# Side-chain swaps in a nanobody against a Bosea DUF6894 protein

The target is a DUF6894 domain-containing protein from Bosea, possibly just one domain of it.

Target sequence: MPRYFFDIFNGEAGPVDLRGHELDDEAAARAVALQTLADVARKDIPRGGEARITVRVRRNGVPIYSAVMTLNEQWIRLDS

Starting nanobody, numbered sequentially rather than by an antibody scheme: QVQLVETGGGLVQAGGSLRLSCAASGSLDSIYAMGWFRQAPGKEREFVATIDTIDGSTYYADSVKGRFTISRDNGKNMVYLQMHSLKPEDTAIYYCAAGLSPVLYRLGIAHYWGQGTQVTVSS

Predicted complex (target, then binder):
């Protein structure tokens, strides 16, 4: 089974996955990446403000998949 | 940077109990999972237990369920592994580890690691 590496970026450069995990195929790696994105977003979204979270998947040292989520928020003011 | 320091390892007889402690320091606001891995001689490092730092949910490897309990002291950035009914198969170096995702953590992917503490279970 191929070995996939998962890097997480939340604003600045994030920690790099140096160990990886063997998964059946790219679809399995994508599923893990999307679940990881959800995990990070669950903690980060309640802080509010603008956010950009990226999970990058690597195989054989090469990036093969990227999932990105952004949050933009604003108060809606009807006067002023 | 996150620093993790384990204590509490040692020699214990089969059926005995032991409690491991992990003190975390540094930039902890990005840590979403904390817990324990272990590595027996000649084997790959394996997941033992993790606690989610947001909701406190705990997850265990099947081999330790019912015998080990992970807990956390939020005020002191301490994580504990209480081990009961120890078996010779539990002999390993136990590593405290912290990561950015509970899902990745359960797959064996953690981003910060301690130096390890030896646990030896004699028959």
């Amino acid at each position: 089974m191929p070995r996939y590496f998962f890097d997480i970026f939340n604003g600045e450069a994030g920690p790099v996955d140096l160990r990886g995990h063997e998964l059946d195929d790219e679809a399995a790696a994508r599923a893990v990446a999307l679940q990881t994105l959800a995990d990070v977003a669950r903690k980060d979204i309640p802080r509010g403000g603008e956010a950009r979270i990226t999970v990058r998947v690597r195989r054989n040292g090469v990036p093969i998949y990227s999932a990105v989520m952004t949050l933009n928020e604003q108060w809606i003011r009807l006067d002023s | 940077q996150v620093q993790l320091v384990e204590t509490g390892g040692g020699l214990v007889q089969a059926g005995g109990s032991l409690r491991l402690s992990c003190a975390a320091s540094g930039s902890l606001d990005s840590i979403y999972a904390m817990g324990w891995f272990r590595q027996a001689p000649g084997k790959e490092r394996e997941f033992v237990a993790t606690i989610d730092t947001i909701d406190g949910s705990t997850y265990y490897a099947d081999s330790v369920k019912g015998r080990f309990t992970i807990s956390r002291d939020n005020g002191k950035n301490m994580v504990y592994l209480q081990m009961h009914s120890l078996k010779p198969e539990d002999t390993a170096i136990y590593y405290c580890a912290a990561g950015l995702s509970p899902v990745l953590y359960r797959l064996g992917i953690a981003h910060y690691w301690g130096q390890g503490t030896q646990v030896t279970v004699s028959s």

All structures and binding outcomes here are computed predictions, not experimental measurements.

## 1. L104H

Leu104, in the binder's CDR3 loop, rests against the target's strand residues Phe6 and Ile8 and its helix residue Thr36. With histidine there, the candidate ranks lower than the parent sequence, which at this point is the starting design. It cannot be placed reliably on the target. A polar, flat ring probably fits this largely hydrophobic patch less well than leucine does.

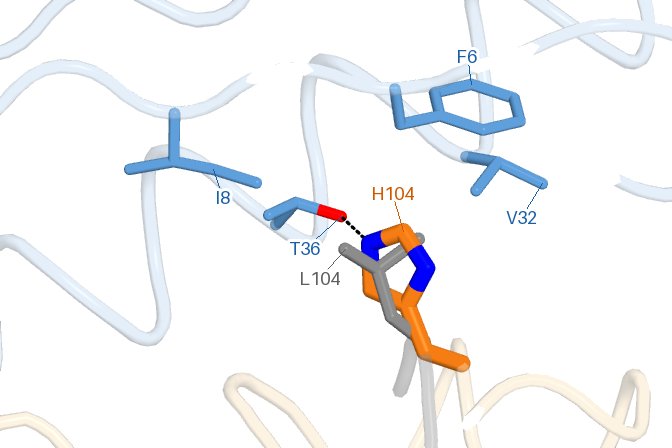
L104H near target Phe6, Ile8, Val32 and Thr36, with the old side chain gray, the new one orange and target residues blue. Each close-up shows one of several predicted models, with close polar atoms joined by dashes; some don't hold up in repeat predictions, and the text doesn't count them.

## 2. L100Y/L107Q

Both swaps are in CDR3. Binder Leu100 lies against target Ile8 and Pro15, while binder Leu107 touches target Val32 and His21 and hydrogen-bonds to His21 through the backbone. The pair is predicted to be deleterious, and no dependable binding geometry emerges. Tyrosine adds bulk and glutamine adds polarity where leucines made nonpolar contacts, so either could be responsible.

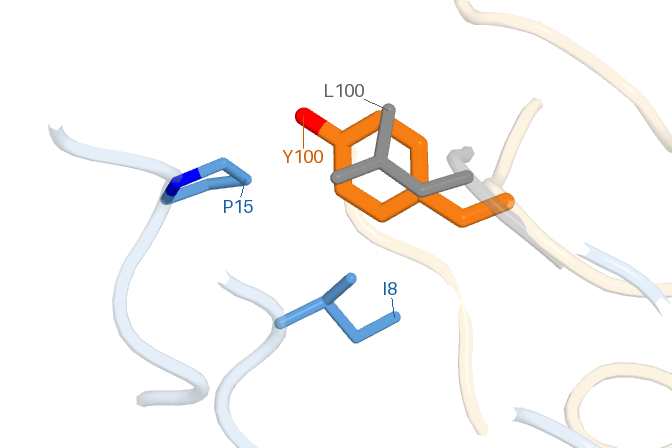
L100Y with target Ile8 and Pro15.

## 3. D52E/D55L

In the binder's CDR2, Asp52 and Asp55 each form a salt bridge with Arg42 on the target's helix. The candidate ranks about level with the parent sequence, which is kept.

Glu52 finds no lasting partner, and Leu55 only grazes Arg42. Elsewhere, binder Val103 gains contact with target Thr36, and binder Tyr32 loses contact with target Val40. That the salt bridges can go at so little cost suggests they contribute modestly, perhaps because water competes well for exposed charges.

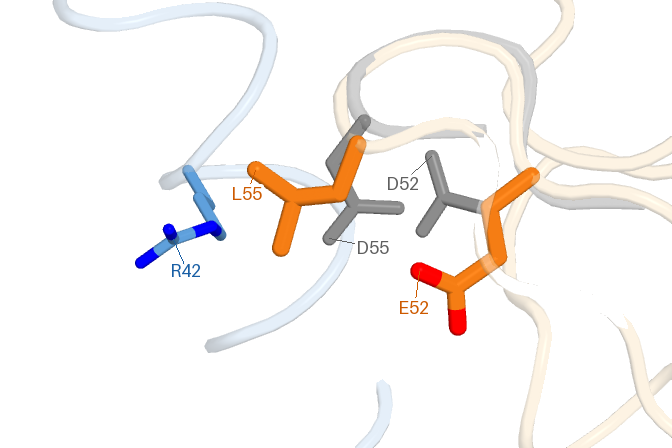
D52E/D55L with target Arg42.

## 4. S101F/P102N

Binder Ser101 and Pro102, neighbors in CDR3, both sit against the target's helix residue Asp39, and the serine hydrogen-bonds to it. This candidate ranks worse, with its position on the target left uncertain. Phenylalanine replaces a small hydrogen-bond donor with a large ring, and asparagine relaxes the backbone constraint of proline. Either change could unsettle the loop.

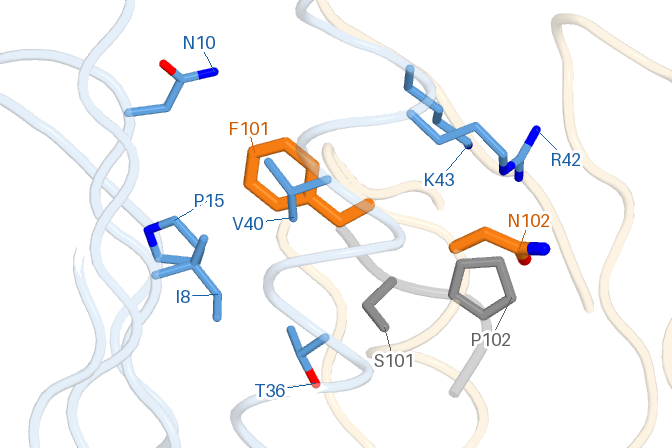
S101F/P102N among target Ile8, Asn10, Pro15, Thr36, Val40, Arg42 and Lys43.

## 5. T53Q/I109M

The binder's Thr53, in CDR2, hydrogen-bonds to target Lys43. Its Ile109, in CDR3, contacts target Phe6 and the loop residues Asp17 and Gly20. Together the swaps are predicted to be deleterious, and the model settles on no trustworthy complex. Both replace a compact side chain branched near the backbone with a longer, more flexible one, which may loosen the fit at either site.

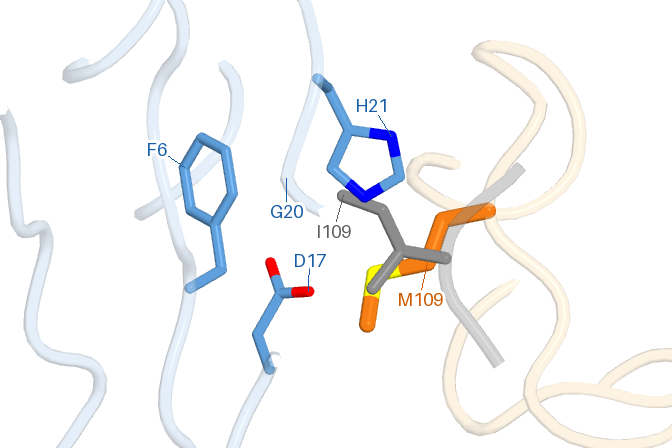
I109M with target Phe6, Asp17, Gly20 and His21.

## 6. P102K/V103T

Binder Pro102 touches target Asp39. Next to it, binder Val103 leans on target Gln35 and makes a backbone hydrogen bond to Asp39. The candidate ranks higher and becomes the parent sequence.

Thr103 keeps valine's contacts and adds a side-chain hydrogen bond to Asp39. Lys102 bonds to Asp39 through the backbone, although its positive charge sits close to target Arg42. Binder Tyr32 gives up target Val40 and now touches and hydrogen-bonds to Arg42. Threonine is an appealing explanation, since it offers a hydroxyl in nearly the shape of valine, but the paired swaps share the credit.

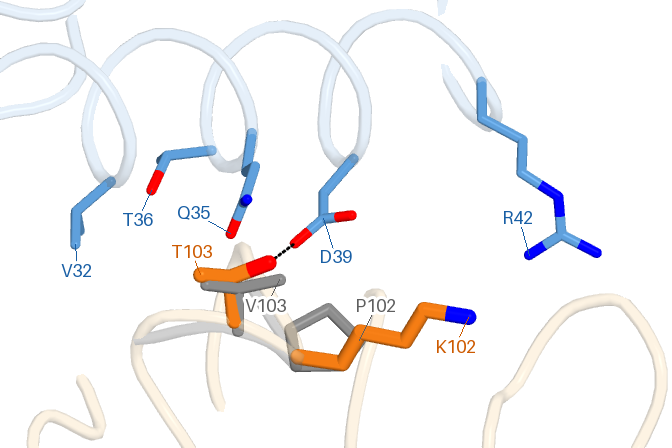
P102K/V103T with target Val32, Gln35, Thr36, Asp39 and Arg42.

## 7. S30G/S101A

Ser30, in the binder's CDR1, only brushes target Asn10, Lys43 and Arg47. Binder Ser101 now touches target Thr36 as well as Asp39, to which it still hydrogen-bonds. Removing both hydroxyls gives a candidate that ranks lower.

Gly30 makes no persistent contact, and Ala101 sits only loosely near target Ile8, Thr36, Asp39 and Val40. Backbone hydrogen bonds disappear from binder Asp29 to target Arg47 and from binder Lys102 to Asp39, and binder Thr103 leaves target Gln35. Losing the Ser101 hydrogen bond is a plausible cause, though glycine may also loosen CDR1.

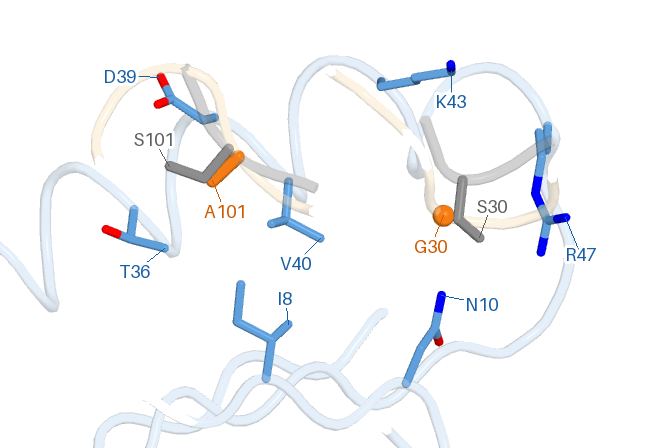
S30G/S101A with target Ile8, Asn10, Thr36, Asp39, Val40, Lys43 and Arg47.

## 8. T103Q

Binder Thr103 rests on target Gln35 and holds target Asp39 through both backbone and side chain. Glutamine in its place ranks far worse, leaving no reliable docked structure. Glutamine can also donate hydrogen bonds, so polarity alone seems insufficient. Its longer reach probably suits a position so close to the helix poorly.

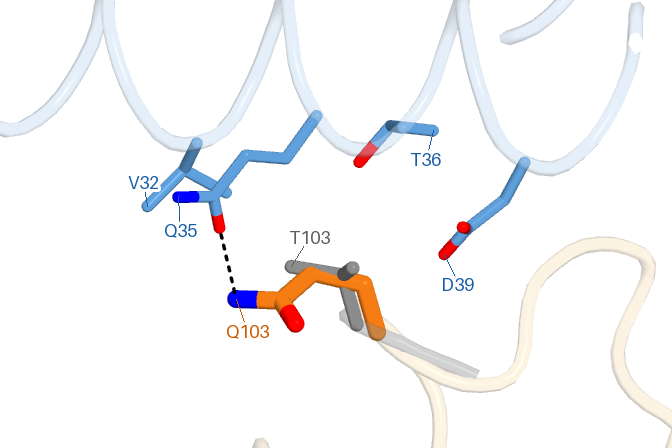
T103Q with target Val32, Gln35, Thr36 and Asp39.

## 9. D52S/L104F

Binder Asp52 pairs with target Arg42, and binder Leu104 contacts target Phe6 and Thr36. The combination is predicted to be strongly deleterious, and the binding arrangement becomes uncertain. Since candidate 3 tolerates losing the Arg42 salt bridges, suspicion falls more on Phe104. Its ring is hydrophobic but may be the wrong shape for the site, though this pair does not isolate it.

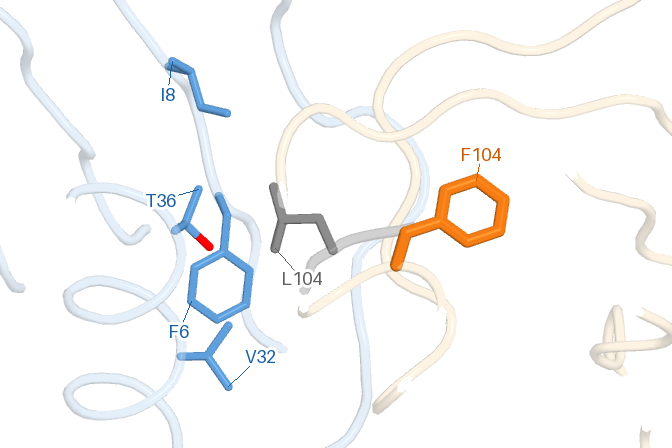
L104F with target Phe6, Ile8, Val32 and Thr36.

## 10. D55T/I109P

Binder Asp55 forms a salt bridge to target Arg42, while binder Ile109 lies along target Asp17 and Gly20. This candidate ranks much lower and has no well-defined place on the target. Position 55 has already accepted leucine, making proline the likelier culprit. It removes a backbone NH and restricts the shape CDR3 can take.

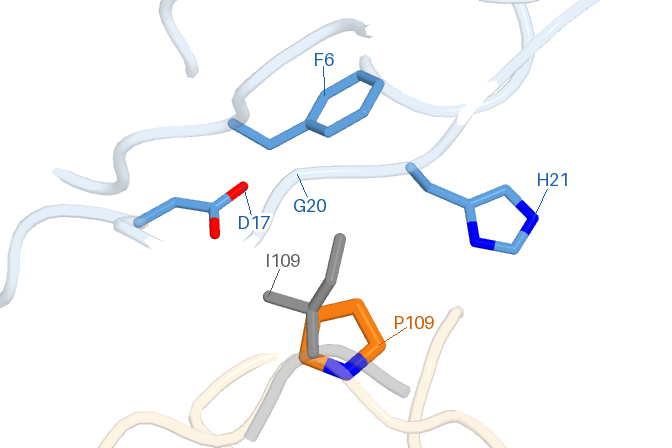
I109P laid onto the parent's pose, with target Phe6, Asp17, Gly20 and His21.

## 11. L28Q/L104Q

Leu28, in the binder's CDR1, makes only glancing contact with target Lys43, whereas binder Leu104 sits against target Phe6 and Thr36. With glutamine at both positions, the candidate ranks far worse, and no credible complex is modelled. An amide on the hydrophobic patch would echo the trouble with His104, although a contribution from Gln28 cannot be excluded.

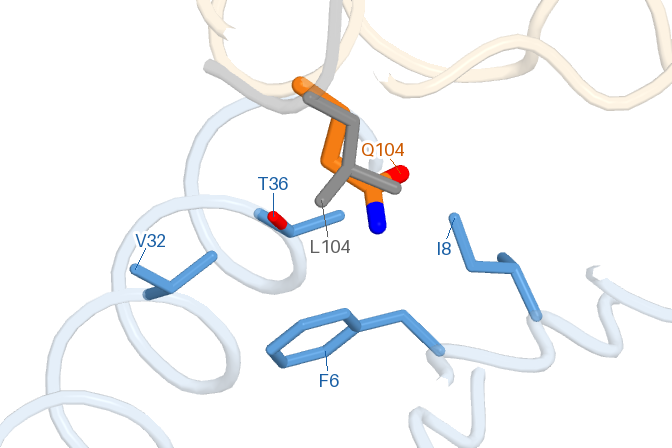
L104Q with target Phe6, Ile8, Val32 and Thr36.

## 12. T103L

Here leucine replaces binder Thr103, which contacts target Gln35 and hydrogen-bonds to target Asp39. The swap is predicted to be strongly deleterious, with no dependable placement of the binder. The missing hydroxyl is unlikely to be the whole reason, because valine lacks one too and docks well. Taken with glutamine, the result suggests that position 103 needs a small side chain branched at the beta carbon.

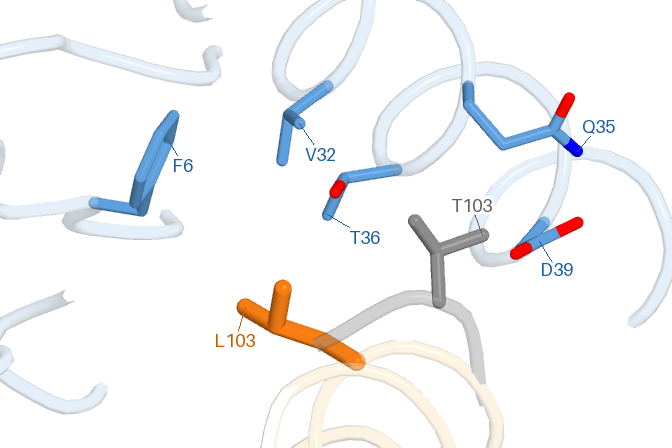
T103L with target Phe6, Val32, Gln35, Thr36 and Asp39.

## 13. I109K

Binder Ile109 lies against the target loop at Asp17 and Gly20. Lysine ranks far lower here, and the model cannot dock the candidate convincingly. An acidic neighbor might seem to invite a positive charge, but proximity does not guarantee a salt bridge. Isoleucine's compact nonpolar shape probably matters more, which also fits the candidates carrying methionine and proline.

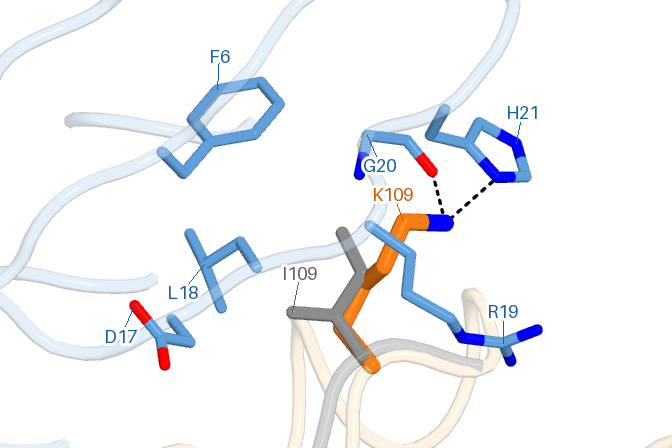
I109K with target Phe6, Asp17, Leu18, Arg19, Gly20 and His21.

## 14. S30D/K102P

Binder Ser30 lightly touches target Asn10, Lys43 and Arg47. Binder Lys102, which reverts here to proline, has a backbone hydrogen bond to target Asp39 and sits near target Arg42. The candidate ranks better and takes over as the parent sequence.

Asp30 forms a salt bridge with Arg47, and Pro102 again rests on Asp39. Binder Tyr32 shifts from Arg42 back to target Val40, while binder Thr53 loses its hydrogen bond to Lys43. Adding a complementary charge and removing a repulsive one could both help. Lys102 is evidently dispensable in this setting, which points indirectly to Thr103 as the useful swap in candidate 6.

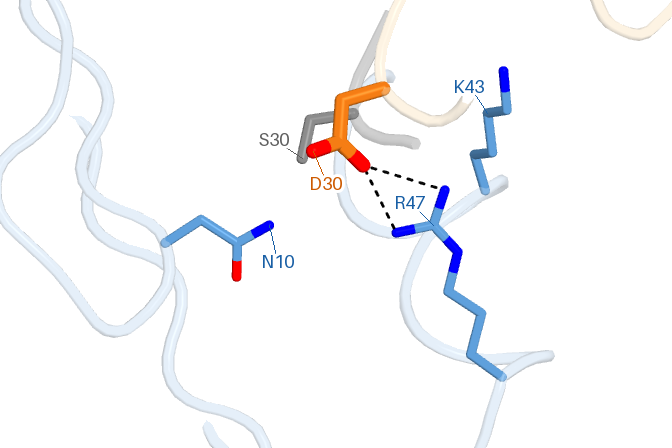
S30D with target Asn10, Lys43 and Arg47.

## 15. Y32K/I109K

Tyr32, in the binder's CDR1, covers target Asp39, Val40 and Lys43, and binder Ile109 touches target Phe6, Asp17 and Gly20. The double lysine candidate ranks much worse and yields no reliable complex. I109K alone does similar damage in the previous parent sequence, so this result says little about lysine at position 32.

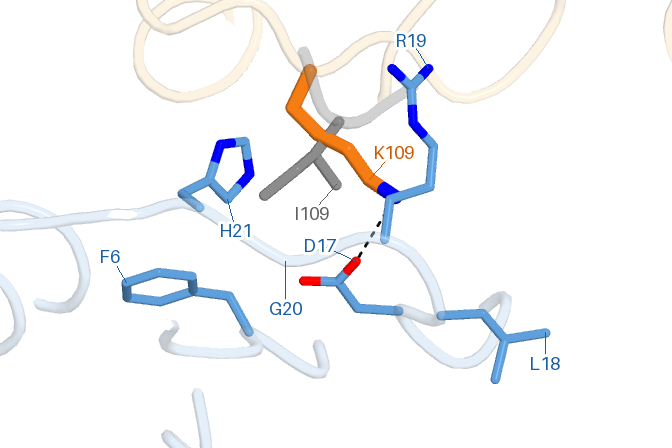
I109K with target Phe6, Asp17, Leu18, Arg19, Gly20 and His21.

## 16. L28T/Y32R

Both swaps fall in CDR1, where binder Leu28 skims target Lys43 and binder Tyr32 lies across target Asp39, Val40 and Lys43. They are predicted to be beneficial, and this becomes the parent sequence.

Thr28 has no consistent target contact. Arg32 lies against Asp39 and Lys43 and hydrogen-bonds to the backbone of Asp39. However, it brings a positive charge near target Arg42, and binder Asp52 loses its salt bridge to that residue. A flexible side chain may follow the helix better than a ring, but these mixed contacts do not clearly explain the gain, and Thr28 may contribute.

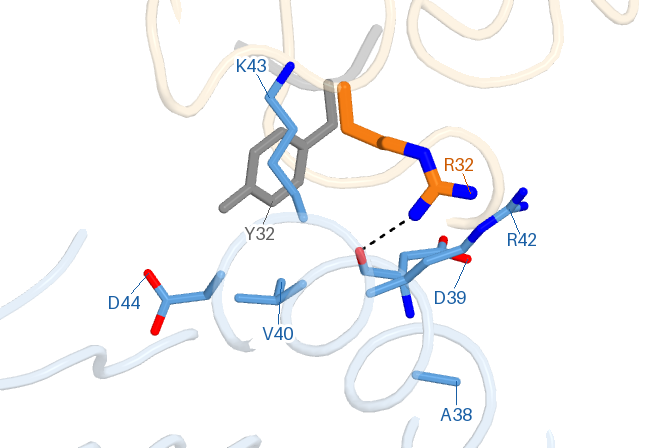
Y32R with target Ala38, Asp39, Val40, Arg42, Lys43 and Asp44.

## 17. I31T/S101F

Binder Ile31, in CDR1, makes a backbone hydrogen bond to target Lys43, and binder Ser101 touches and hydrogen-bonds to target Asp39. The candidate ranks far lower, with no clear binding geometry. Threonine could in principle preserve a backbone bond, whereas phenylalanine cannot replace serine's hydroxyl. Phe101 also appears in candidate 4, making it the stronger suspect, though it is never tested alone.

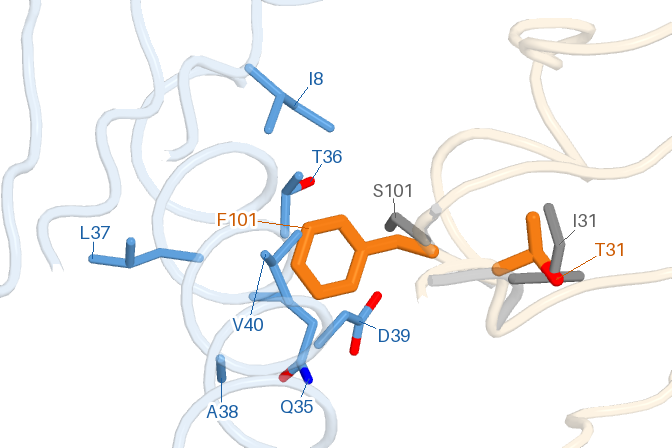
I31T/S101F laid onto the parent's pose, with target Ile8, Gln35, Thr36, Leu37, Ala38, Asp39 and Val40.

## 18. R32M

Binder Arg32 contacts target Asp39 and Lys43, bonds to the Asp39 backbone, and sits near the like charge of target Arg42. Methionine ranks higher, and the swap is carried into the parent sequence.

Met32 nestles against Asp39, Arg42 and Lys43, and the salt bridge from binder Asp52 to Arg42 returns. Binder Ile31 loses its backbone bond to Lys43, and binder Ile54 loses contact with Arg42. Methionine probably helps by remaining long and flexible while shedding the charge, letting it lie along the carbon stems of the target's basic side chains without repulsion.

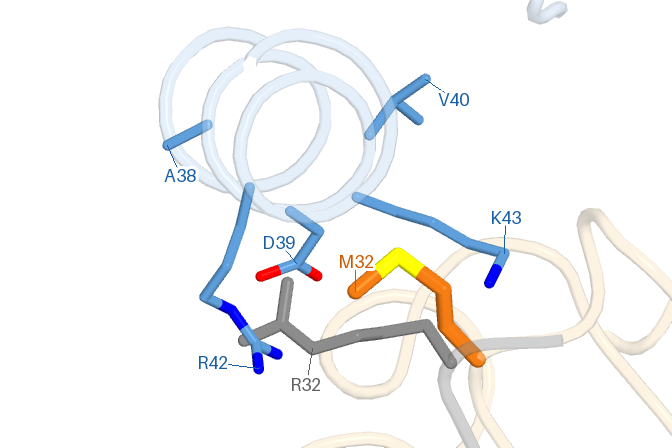
R32M with target Ala38, Asp39, Val40, Arg42 and Lys43.

## 19. S101D/G108V

In CDR3, binder Ser101 hydrogen-bonds to target Asp39, and binder Gly108 makes a backbone hydrogen bond to the target's loop residue Arg19. The pair is predicted to be strongly deleterious, and the binder's placement is no longer reliable. Asp101 would set a negative charge beside Asp39, while valine may be unable to adopt glycine's backbone conformation. Either could be enough.

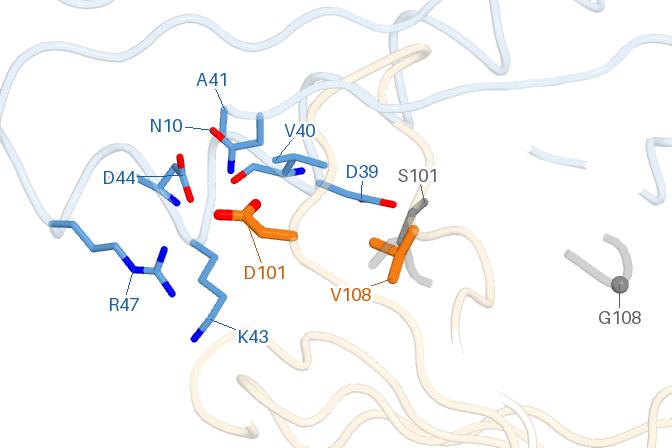
S101D/G108V laid onto the parent's pose, with target Asn10, Asp39, Val40, Ala41, Lys43, Asp44 and Arg47.

## The resulting design

Candidate 18 is the best overall. It differs from the start by L28T/S30D/Y32M/V103T, ranks far higher, and has a confidently predicted interface.

Final sequence: QVQLVETGGGLVQAGGSLRLSCAASGSTDDIMAMGWFRQAPGKEREFVATIDTIDGSTYYADSVKGRFTISRDNGKNMVYLQMHSLKPEDTAIYYCAAGLSPTLYRLGIAHYWGQGTQVTVSS

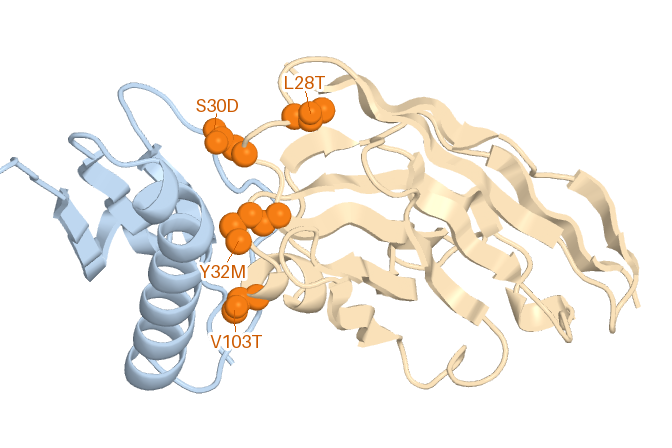
The final complex, with the target pale blue, the binder pale orange and side chains that differ from the start as orange spheres.

## What this target wants from a binder

The predictions favor a closely fitted CDR3. Small hydroxyl side chains at binder positions 101 and 103 hydrogen-bond to target Asp39, with Pro102 between them. Leucine at binder position 104 covers target Phe6, Ile8 and Thr36, and isoleucine at 109 meets the target loop at Asp17 and Gly20. Binder Leu100, Leu107 and Gly108 extend this surface and are worth keeping, though they are changed only in pairs.

Against the target's basic residues Arg42, Lys43 and Arg47, the predictions favor a flexible, uncharged methionine at binder position 32. An aspartate at binder position 30 reaches Arg47, despite lying near target Asp44. The CDR2 salt bridges to Arg42 appear more negotiable.

The clearest things to avoid are longer side chains at binder position 103, histidine at 104 and lysine at 109. Paired swaps also argue against other rings or polar groups at 104 and against replacing Ser101. Positive charge near target Arg42 is tolerated, but the models prefer the designs that remove it.